# Designing a minibinder against an alpha/beta hydrolase

The target was an alpha/beta hydrolase from Pseudomonadota.

Target sequence: MISFRAEDGFELRGHLYGDAATAKAGLLIAPAMGVEQRYYAAFARWMAEQGWLVLSFDYRGMGASRPDAMKRSLRGLEADIHTWAERDAAAALSHLDHLLGDRREIHWLGHSLGGQILGMLPNRSRVSRAVTVGCGSGYWRENSVGLRRYVWWLWYVVVPLALPAFGYFPGRKLRKVGDLPRGVMAQWRRWCLDREYMMGEGGDALRAQYASLSVPMLSLAFTDDEFMSRRNTESLHGFYAGAHPEMRRIAPKDIGERRIGHFGFFRDRFERSLSPQVSAWLA

Starting binder sequence: SFFKERKFKNKEDYREYAKEVFKHYFKLFPKATPINKFNLKELVLLLKLAFEKAFGIDDDEESDEFMLDIAKEVVGDNEDYDPEELVRN

Nothing was measured experimentally; all structures and effects on binding were predicted by computation.

## Helix 2 and neighboring binder positions

The first mutant carried L49E in helix 2 of the binder, replacing a leucine that lay against target F166 and K173. Predicted affinity fell, and the starting design remained the reference, the best design so far and the basis for the next mutant. The mutant could not be placed reliably on the target. Glutamate might have paired with K173, but losing nonpolar surface beside F166 probably cost more than any such pairing returned.

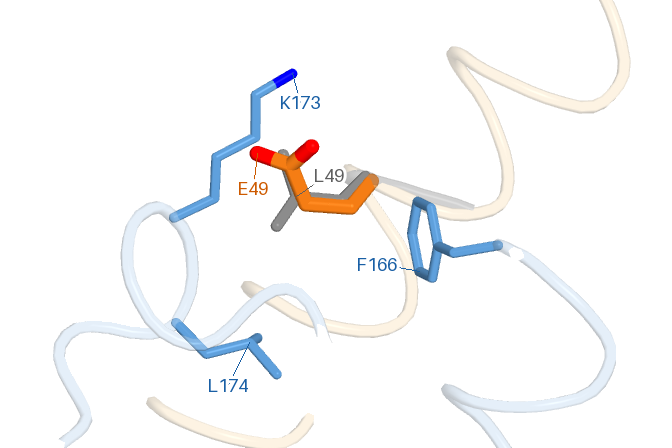
L49E laid onto the reference pose near target F166, K173 and L174, with the old side chain in gray, the new one in orange and target residues in blue. Here and below, any dashes link polar atoms that lie close in one sampled model; the text follows the consensus of the predictions, so the two can differ.

L46M changed a helix 2 leucine that sat among target V158, L161, A162 and L174. This mutant was far inferior by the score and was dropped. Its binding geometry was uncertain, so no new contacts could be assigned. Methionine is also hydrophobic, but its longer, more flexible, unbranched chain may have fitted this patch poorly.

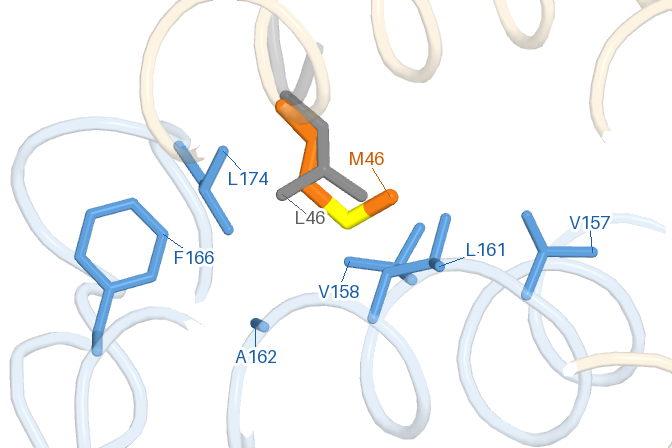
L46M among target V157, V158, L161, A162, F166 and L174.

Y17P and L45V were made together. Binder Y17, in helix 1, only grazed target L161, while L45, in helix 2, rested on target L174. Predicted affinity fell sharply, and neither substitution was kept. No dependable model of the complex emerged. Proline lacks the backbone hydrogen-bond donor that a helix uses, and valine has less reach than leucine, so either could have been responsible.

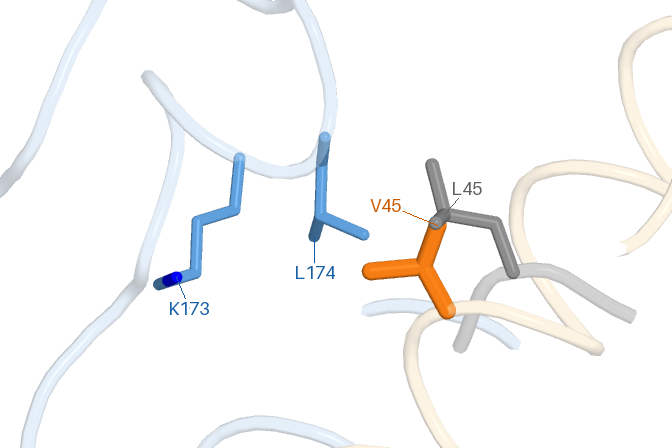
L45V beside target K173 and L174.

Another mutant combined F38W and L49Q in helix 2, where F38 had touched target Y150 and L49 had touched target F166 and K173. By the score, the pair was far inferior to the reference and was discarded. Its position on the target was unresolved. Glutamine, like glutamate, put a polar group at position 49, which may have suited F166 poorly, although the bulkier ring at position 38 could also have contributed.

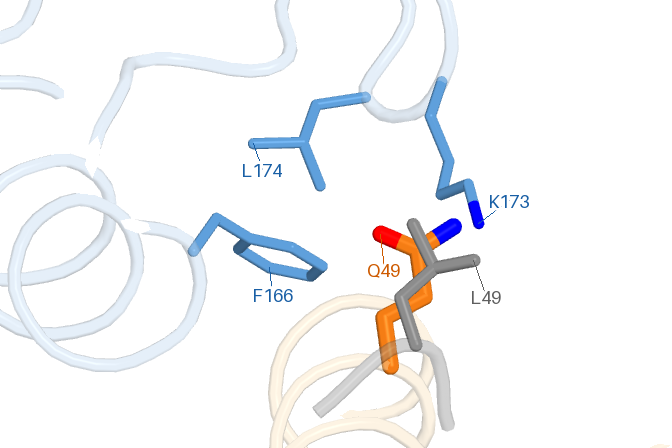
L49Q near target F166, K173 and L174.

N36Q and E42N altered polar residues of helix 2. N36 had no lasting contact with the target, whereas E42 hydrogen-bonded to target Y150 and W153, leaned on Y150 and formed a salt bridge with target K176. Predicted affinity fell, leaving the reference in place. The modelled complex was too uncertain to interpret. A shorter, neutral residue at position 42 could not have kept the salt bridge, a plausible cause, though N36Q was not tested separately.

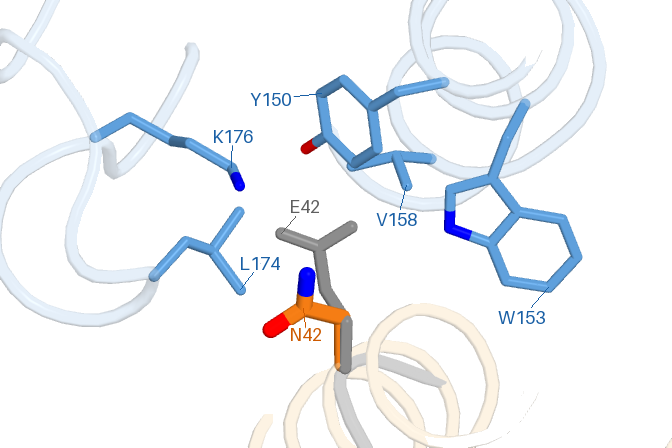
E42N laid onto the reference pose, with target Y150, W153 and K176 among the residues shown.

L45D was paired with L47W, also in helix 2. Of the two leucines, only L45 steadily touched the target, at L174. The result was a large fall in predicted affinity, and both substitutions were set aside. No convincing bound arrangement was found. Aspartate would have brought a charge against a nonpolar side chain, which was probably unfavorable; the tryptophan's share of the effect remained unknown.

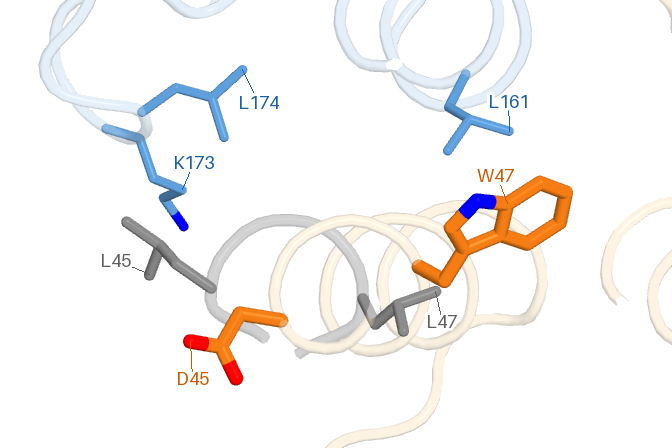
L47W and L45D with target L161, K173 and L174.

L45I, on its own, exchanged the helix 2 leucine facing target L174 for its isomer. It proved far inferior by the score, so L45 stayed. There was no trustworthy pose whose contacts could explain so large an effect. Isoleucine, like valine, branches next to the backbone, which suggested that shape or helix preference mattered here as well as hydrophobicity.

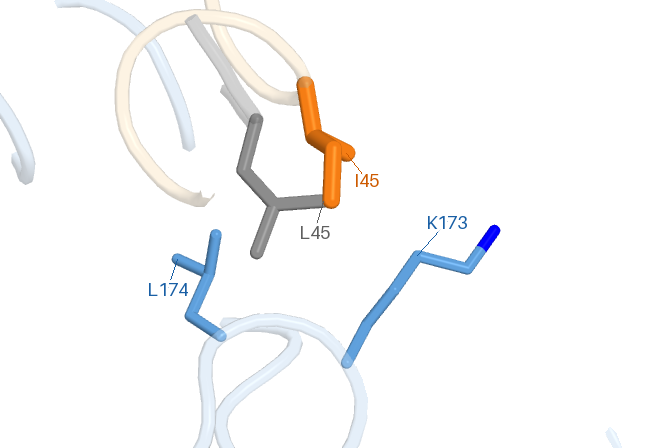
L45I next to target K173 and L174.

## The N-terminal loop and the patch around target L161

F3S removed an aromatic ring from the binder's N-terminal loop, where it had covered target P160 and L161. Predicted affinity fell, and the reference was retained. Where this mutant would sit was unclear, but a small, polar serine presumably could not replace the ring's contact with those nonpolar residues.

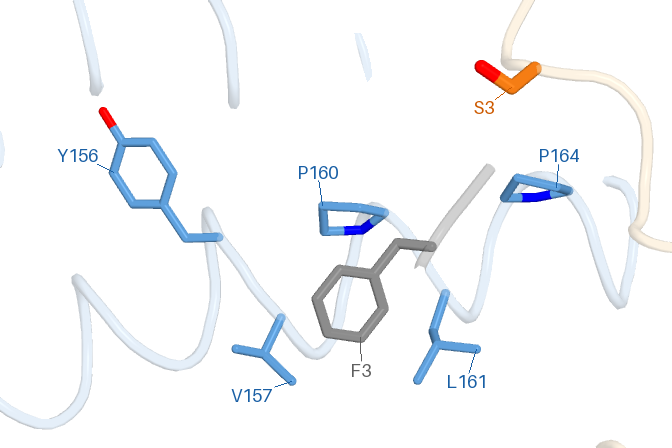
F3S laid onto the reference pose near target Y156, V157, P160, L161 and P164.

F3Y and L46I changed the loop and helix 2 at once. F3 had contacted target P160 and L161, and L46 had contacted target V158, L161, A162 and L174. This mutant was superior by the score and became the reference, with both substitutions carried forward. Y3 lay against target L161 and P164, while I46 kept the leucine's partners except A162. Retaining a ring at position 3 and a branched aliphatic chain at position 46 probably suited this surface, but the gain could not be assigned to either substitution.

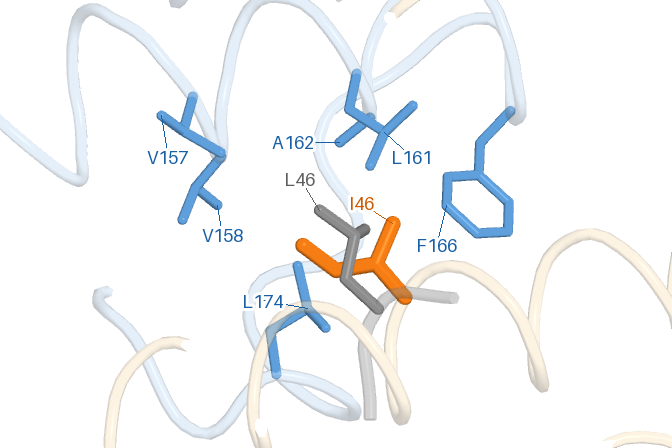
L46I among target V157, V158, L161, A162, F166 and L174.

## The aromatic patch at target Y150 and W153

N39F replaced a helix 2 asparagine that, in the new reference, touched target W153 and hydrogen-bonded to it. Predicted affinity rose sharply, and this mutant became the reference. F39 gave up the hydrogen bond but spread across target R149, Y150 and W153. A broad ring likely matched the aromatic side chains and the long arginine chain better than a small amide had.

The binder's loop also changed partners, which may have contributed. Y3 left target L161 and P164, met A186 and gained a backbone hydrogen bond to R182. Binder E5 came against target R75, and binder F2 lost contact with target V157.

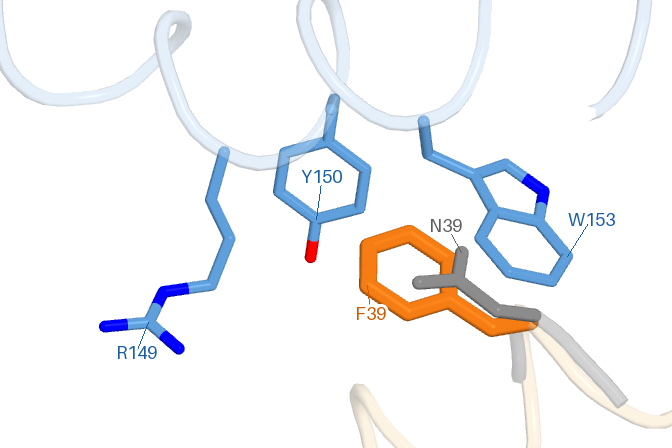
N39F with target R149, Y150 and W153.

## The surface around target A165 and F166

A50E introduced a charge into helix 2 at an alanine that touched target F166. Predicted affinity was essentially unchanged, and the reference kept its alanine. E50 contacted both A165 and F166. Binder R6 gained a hydrogen bond to the backbone of target L161 and contacts with P164 and A165, while binder F39 lost target R149. The added contacts brought no net benefit, perhaps because that loss or the cost of partly burying a charge offset them.

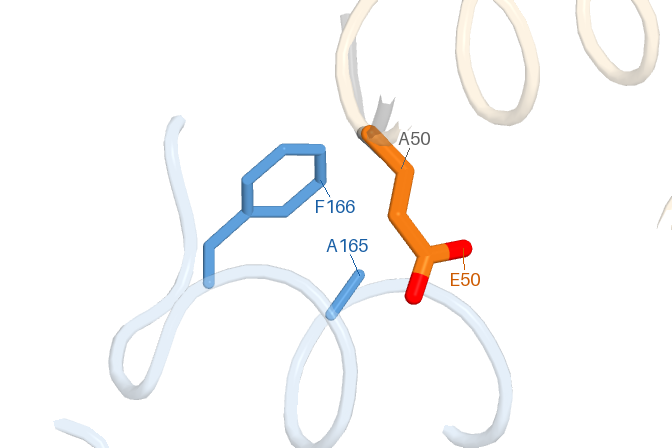
A50E beside target A165 and F166.

E5F in the loop came with L45S in helix 2. E5 had lain against target R75 and G167 and formed a salt bridge with R75, while L45 had rested on target L174. The mutant was inferior by the score and was not adopted. F5 settled on target P164 and A165, and S45 made no persistent contact. Binder Y3 lost its interactions with target R182 and A186, and binder R6 lost its backbone hydrogen bond with target P164. Weaker loop anchoring, the lost leucine contact or both could have explained the result.

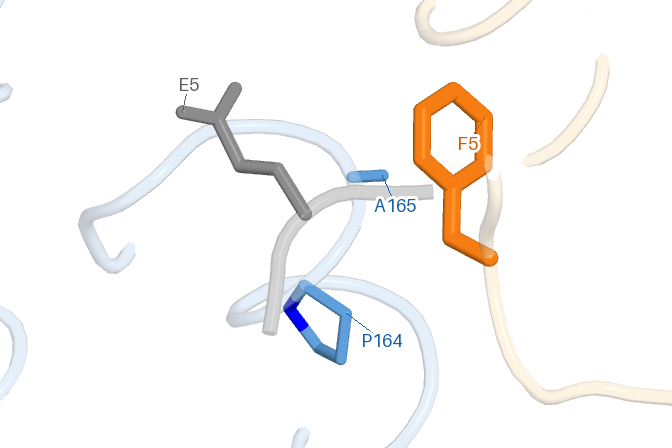
E5F near target P164 and A165, with the reference binder laid onto the mutant's pose.

## Charged contacts at target K176 and R75

E42D shortened the helix 2 glutamate that hydrogen-bonded to target W153 and lay against target K176 in a salt bridge. The mutant was about level with the reference by the score, and E42 was retained. D42 preserved the hydrogen bond and the salt bridge, with its packing shifted from K176 to W153. Together with the earlier mutant containing E42N, this suggested that negative charge mattered more here than chain length.

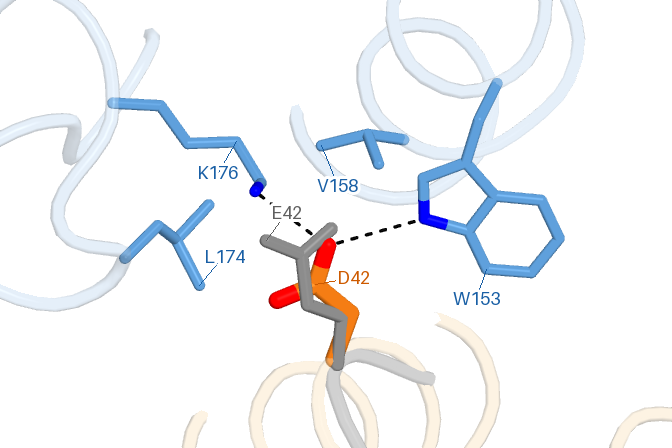
E42D with target W153, V158, L174 and K176.

K53V replaced a helix 2 lysine that touched target F166, hydrogen-bonded to the backbone of target A165 and sat near the like charge of target R75. Predicted affinity hardly moved, so the reference stood. V53 kept only the F166 contact. Binder E5 also lost its packing against R75, and binder R6 its backbone hydrogen bond with target P164. Relief of charge repulsion may have balanced these losses.

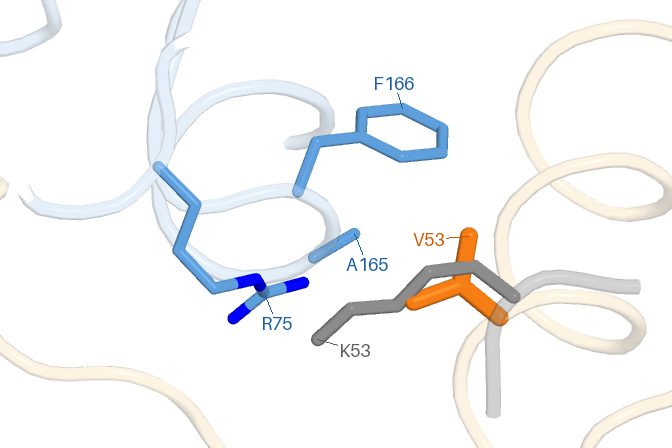
K53V near target R75, A165 and F166.

## The whole interface

The best design carried F3Y, N39F and L46I. It was far superior to the starting design by the score, and its interface was predicted with confidence.

Final binder sequence: SFYKERKFKNKEDYREYAKEVFKHYFKLFPKATPINKFFLKELVLILKLAFEKAFGIDDDEESDEFMLDIAKEVVGDNEDYDPEELVRN

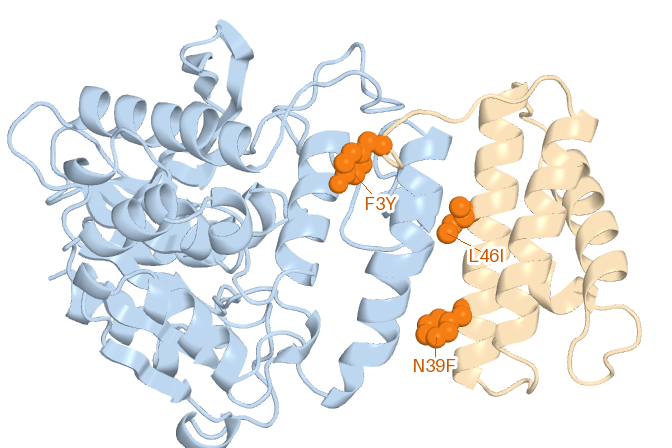
The final complex, with the target in pale blue, the binder in pale orange and the side chains from F3Y, N39F and L46I as orange spheres.

The predictions favored a largely hydrophobic face on binder helix 2. An aromatic ring at position 39, against target R149, Y150 and W153, gave the only gain traced to a single substitution. Leucine was preferred at position 45, on target L174, and at position 49, on target F166 and K173. Position 46 suited a branched aliphatic chain near target V158 and L174, and position 42 suited either acidic residue, linking target W153 and K176. In the loop, the favored design had an aromatic residue at position 3 and a glutamate at position 5 paired with target R75. Positions 50 and 53 tolerated the substitutions tried without benefiting.

The predictions argued against serine at binder position 3, isoleucine at 45, methionine at 46 and glutamate at 49. With less certainty, because these came in pairs, they also disfavored proline within helix 1, a neutral residue at 42, and small or polar side chains at 45.